# Single edits in a minibinder for a ribonuclease P protein

The target was the ribonuclease P protein component from Enterobacterales.

Target sequence: MIMKYRFFFKKKLRLLTFKDFQRVFINKPKTRITFLLKILTIKNTFNFPRLGIIVSKKVSKHAYKRNLIKRLIRESFRLSQYYLLNYDFVIIATLNILKINRLKLIFFLKKMWIKYYF

Starting binder: NEDYEEEGVLENSVIKDLVEAVVERFGVKAGEEMLEFAIALHAKAKAKGESPAWVQSLLNAVKKMREAIERARQ

This is the structural model for those sequences.
């Protein structure tokens, strides 16, 4: 009960509208490009991090695969939320993200988020 | 090295991914609103003498947004 509520991916942690994504892109974001992900960050004015995810149909034509990728990114963010700097994160999957297995992707995501911890 | 980091510059592949995602997820009207804002922001950044790399990034965003909107209308 308490642990589940503690790590809930609340709506406030989400970049939802085009204006949410626009704000990140127009404010000179820091961009890190890796084999699996493109990561855009900008400091926000809140006391919590926020997440937006882009998985293009070019990555996979199958919605279930795109949704799996999004779920793995959201879960790793959700578990890291109290350690992360107060940034808005836009995570863009590259065409290579399905070239590795699920366990390696989970491990990569964990290591990626640690770079943005306090 | 494949991993790299930039500030105040948007790579064309990032611009393309964002632009296509905006139109796909939020529709052509949202894309048009973002285009109008990008045009204004490019002009403002140029007038303020912001870095050439940032000004060019905004110009590329305008061009990619126009292309994405045109494709979506077909």
């Amino acid at each position: 009960m308490i642990m589940k509520y503690r790590f809930f991916f609340k709506k406030k942690l989400r970049l939802l509208t085009f204006k949410d994504f626009q704000r990140v892109f127009i404010n000179k974001p820091k961009t890190r490009i890796t084999f699996l992900l493109k990561i855009l960050t900008i400091k926000n004015t809140f006391n919590f991090p926020r997440l937006g995810i882009i998985v293009s149909k070019k990555v996979s034509k199958h919605a279930y695969k795109r949704n799996l990728i999004k779920r793995l990114i959201r879960e790793s963010f959700r578990l890291s939320q109290y350690y992360l700097l107060n940034y808005d994160f836009v995570i863009i999957a590259t065409l290579n993200i399905l070239k590795i297995n699920r366990l390696k992707l989970i491990f990569f995501l964990k290591k990626m988020w640690i770079k943005y911890y306090f | 090295n494949e991993d790299y980091e930039e500030e105040g510059v948007l790579e064309n592949s990032v611009i393309k991914d964002l632009v296509e995602a905006v139109v796909e997820r939020f529709g052509v009207k949202a894309g048009e609103e973002m285009l109008e804002f990008a045009i204004a922001l490019h002009a403002k950044a140029k007038a303020k003498g912001e870095s050439p790399a940032w000004v060019q990034s905004l110009l590329n965003a305008v061009k990619k947004m126009r292309e994405a909107i045109e494709r979506a209308r077909q």

All structures and binding effects described here were predicted by computation, not measured in experiments.

## W54E

We begin in the binder's third helix with W54E, an edit predicted to be harmful. The tryptophan had rested against target I26, K28 and P29, whereas glutamate only grazed K28. A negative charge near that lysine apparently could not replace a broad aromatic surface. The starting design remained the reference, meaning the best design so far.

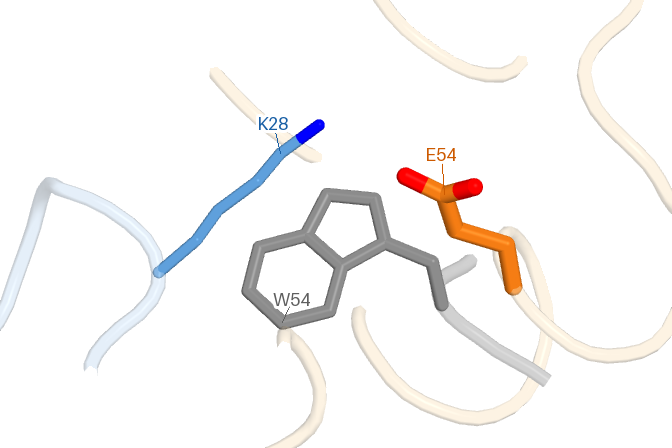
W54E beside target K28, with the old binder laid onto the new pose, the old side chain in gray, the new in orange and the target residue in blue. Throughout, dashed lines are the polar contacts of just the one model drawn; only those that persist from model to model count as bonds in the text.

## Y4F

Y4F, in the binder's strand, was predicted to be harmless, ranking about level with the reference. Phenylalanine kept both the backbone hydrogen bond and the packing with target I33, so the tyrosine hydroxyl seemed dispensable. The edit was not kept.

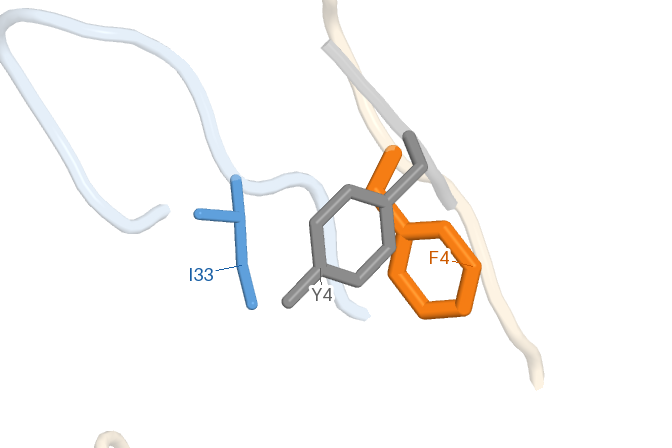
Y4F beside target I33.

## K16R

In the first helix, K16R made no appreciable difference to predicted binding. Lysine had placed a positive charge near target K58, and arginine did the same, presumably leaving any repulsion in place. The reference stood.

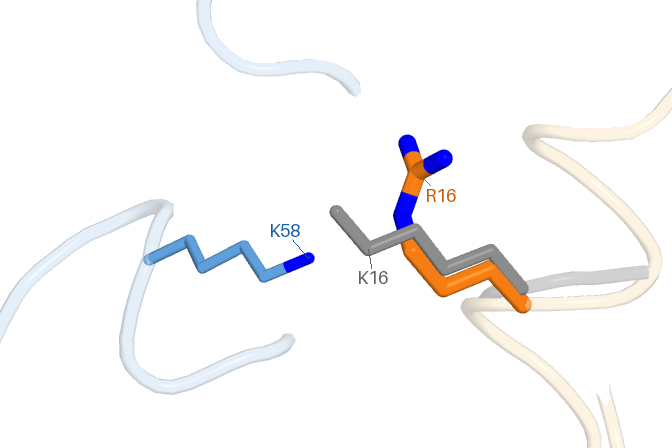
K16R near target K58.

## E6T

Back in the strand, E6T was predicted to be helpful. Both residues made a backbone hydrogen bond to target T31, while binder E11 and W54 lost packing with target I33 and P29, respectively, so the contacts did not explain the gain. Threonine's preference for strands may have steadied the pairing. This variant became the reference.

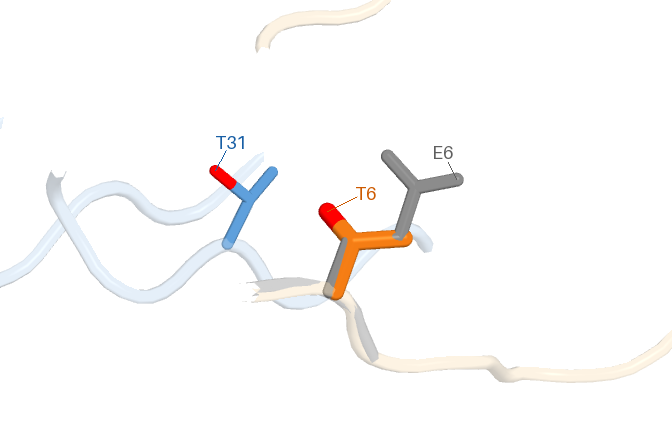
E6T alongside target T31.

## Y4R

The prediction for Y4R was harmless, with no clear gain. Arginine preserved the strand's backbone bond and packing with target I33, which binder E11 and V14 now touched too. Its long carbon stem could plausibly stand in for the ring. The reference kept tyrosine.

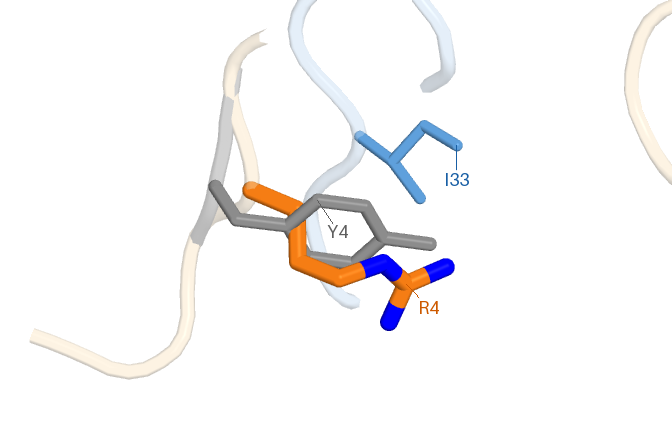
Y4R next to target I33.

## E7D

Shortening a loop side chain with E7D was predicted to be neutral. Glutamate had only brushed target K28, P29 and K30; aspartate settled against K30. That closer contact seemed to add little, and the edit was left behind.

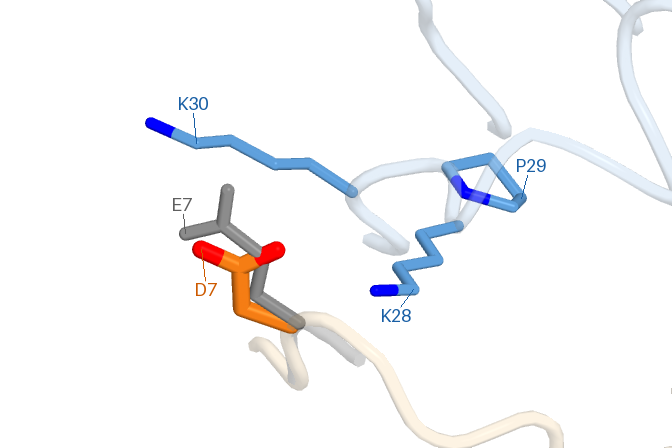
E7D with target K28, P29 and K30.

## A30G

A30G, in the second helix, came out as helpful in the prediction. Alanine had pressed against target F18, which glycine scarcely reached. Elsewhere, binder L18 gained packing with target V24 and L40, and binder A21 with target F21, while binder I15 lost target F25 and binder E24 lost its packing and salt bridge with target K57.

Glycine usually costs a helix some stability, but removing the methyl group may have let the binder seat better on the hydrophobic surface. The new reference carried E6T and A30G.

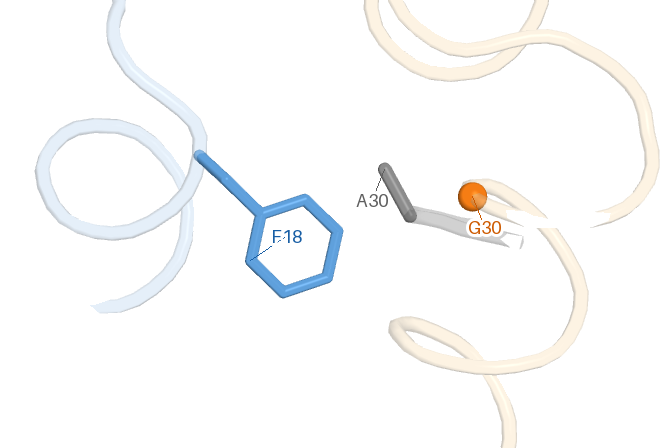
A30G facing target F18.

## L18Y

L18Y, in the first helix, was predicted to be harmful. Leucine had nestled among target V24, F25 and L40. Tyrosine retained F25, reached F21 and hydrogen-bonded to the backbone of target Q22, but gave up V24 and L40. Binder A21 and V22 also lost their packing against target F21. The new bond probably did not repay the poorer hydrophobic fit, and leucine stayed.

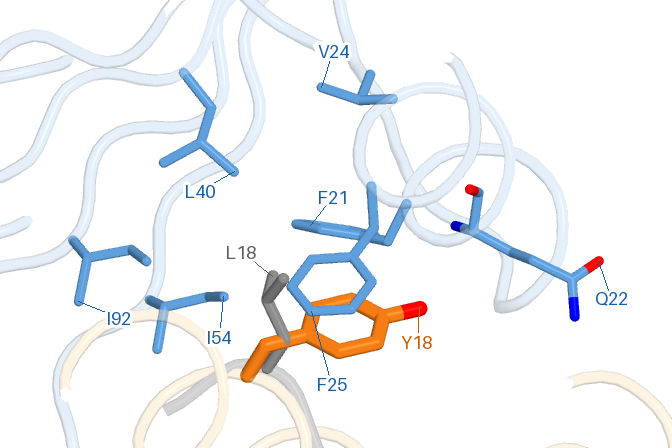
L18Y among target F21, Q22, V24, F25, L40, I54 and I92.

## Y4R alongside A30G

Y4R, now on the reference containing A30G, was again predicted to be harmless. The backbone bond and packing with target I33 survived, and binder E11 gained contact with that residue. With no clear advantage, the edit was not carried forward.

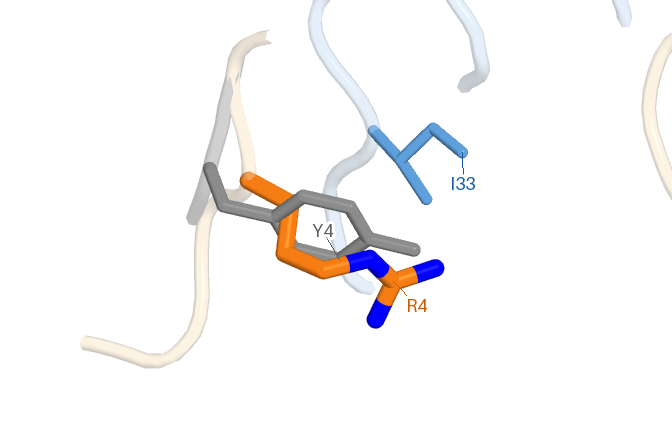
Y4R with target I33.

## V14E

For V14E, in the first helix, the predicted effect was very harmful. Valine had packed against target L40; glutamate lay against target K38 and I92 instead. Binder D17 lost its salt bridge to target K38, and binder L18 lost target V24 and L40.

A carboxylate at this hydrophobic position likely disturbed both the packing and the neighboring charge pair. Gains elsewhere, including a backbone bond between binder G8 and target P29, did not compensate, and the reference held.

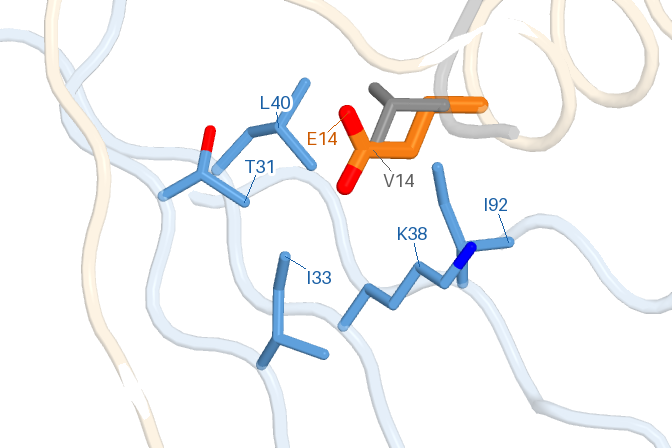
V14E amid target T31, I33, K38, L40 and I92.

## L18D

One helical turn along, L18D was predicted to be severely harmful. Leucine had contacted target V24, F25 and L40, but this variant could not be placed reliably on the target, leaving no new contacts to interpret. The cost of burying a short, charged side chain in a hydrophobic patch was a plausible cause. The edit was dropped.

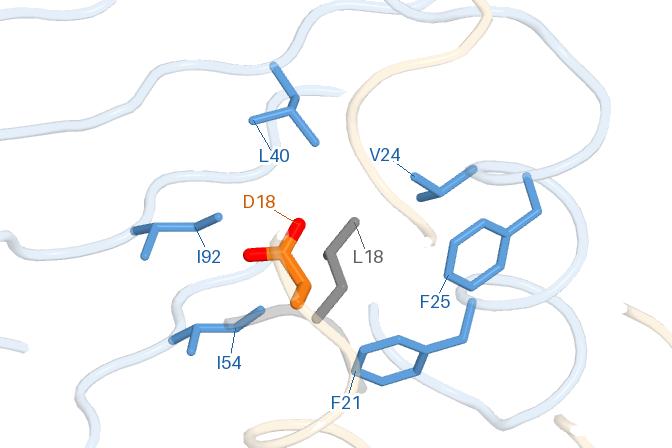
L18D laid onto the earlier design's pose, with target F21, V24, F25, L40, I54 and I92.

## A38L

In the second helix, A38L was predicted to be helpful. Alanine had made no consistent contact with the target. Leucine reached target F25, and binder L18 added packing against target F21. The longer side chain seemed to fill unused space beside the aromatic ring, and A38L joined E6T and A30G in the reference.

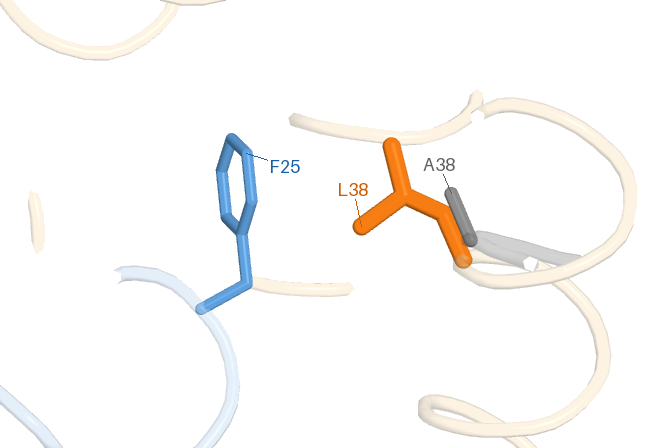
A38L beside target F25.

## L18H

The model rated L18H as very harmful. Histidine kept target F21 and F25 but, like tyrosine, lost V24 and L40. Binder A21, V22 and F26 also lost packing with target F21. A flat, polar ring apparently could not reproduce leucine's branched, nonpolar shape, and the reference was unchanged.

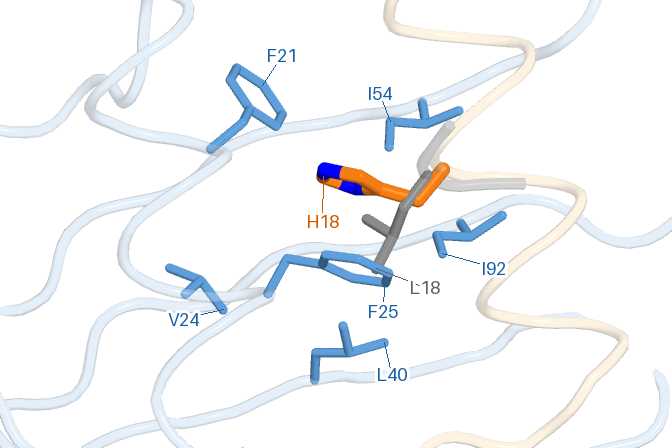
L18H among target F21, V24, F25, L40, I54 and I92.

## W54Y

W54Y was predicted to be harmless, leaving the ranking about where it was. In this reference, tryptophan packed against target K28; tyrosine did too, adding a hydrogen bond to the backbone of target F25. Set beside W54E, this suggested that aromatic packing mattered more than the particular ring. Tryptophan was retained.

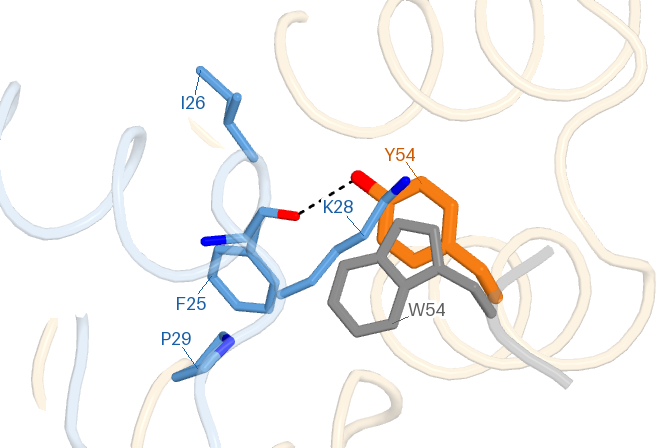
W54Y near target F25, I26, K28 and P29.

## Y4K

Y4K had an essentially neutral predicted effect. Lysine kept the backbone bond with target I33 but lost the packing, while binder E11 and V14 picked up contact with that residue. Every variant at binder position 4 had preserved the strand pairing, which probably explained its tolerance. The edit was not adopted.

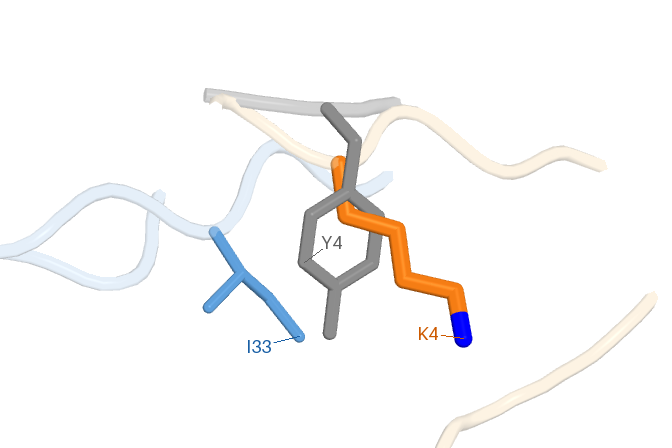
Y4K alongside target I33.

## L38Y

L38Y, in the second helix, was predicted to be strongly harmful. Where leucine had sat against target F25, tyrosine only skimmed F25 and I26. Binder L10 also lost target F25, and binder L18 lost target F21 and V24. The ring was probably too bulky or rigid for this space, and the reference kept leucine.

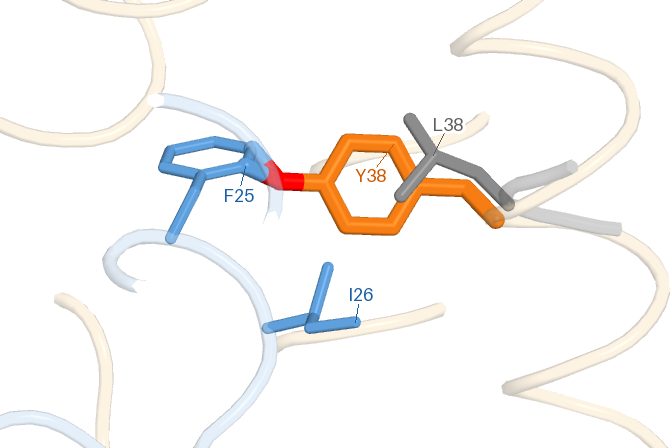
L38Y beside target F25 and I26.

## E6T, A30G and A38L together

The best design carried these three edits and was predicted to bind far better than the start, with a confidently modelled interface.

Final binder: NEDYETEGVLENSVIKDLVEAVVERFGVKGGEEMLEFLIALHAKAKAKGESPAWVQSLLNAVKKMREAIERARQ

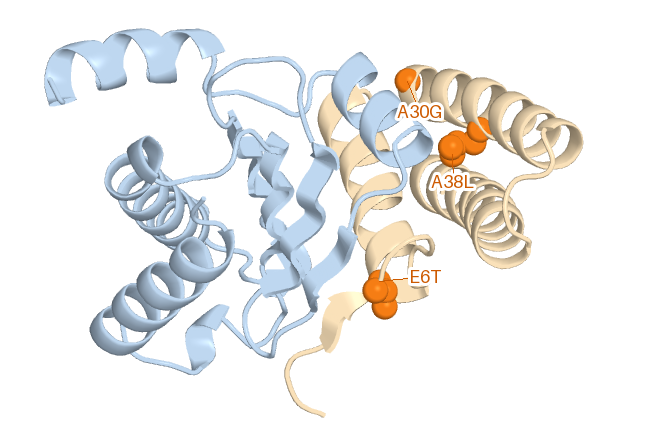
The final complex, with the target in pale blue, the binder in pale orange and the side chains changed by E6T, A30G and A38L as orange spheres.

So what did this target want? Above all, the predictions favored a close, nonpolar fit around target F21, V24, F25 and L40, supplied by valine at binder position 14 and leucines at 18 and 38. Beside target F18, they preferred glycine to alanine at binder position 30, and against target K28, an aromatic ring at binder position 54.

They also favored a strand paired with target T31 and I33, with threonine at binder position 6 and considerable freedom at 4. Acidic binder residues completed the modelled interface, pairing E5 with target K30 and R32, D17 with target K38, E20 with target K58 and E50 with target K28, although none was edited to test its worth.

Despite all those basic target residues, the predictions argued against acids at binder positions 14, 18 and 54, and against polar rings in place of the leucines at 18 and 38.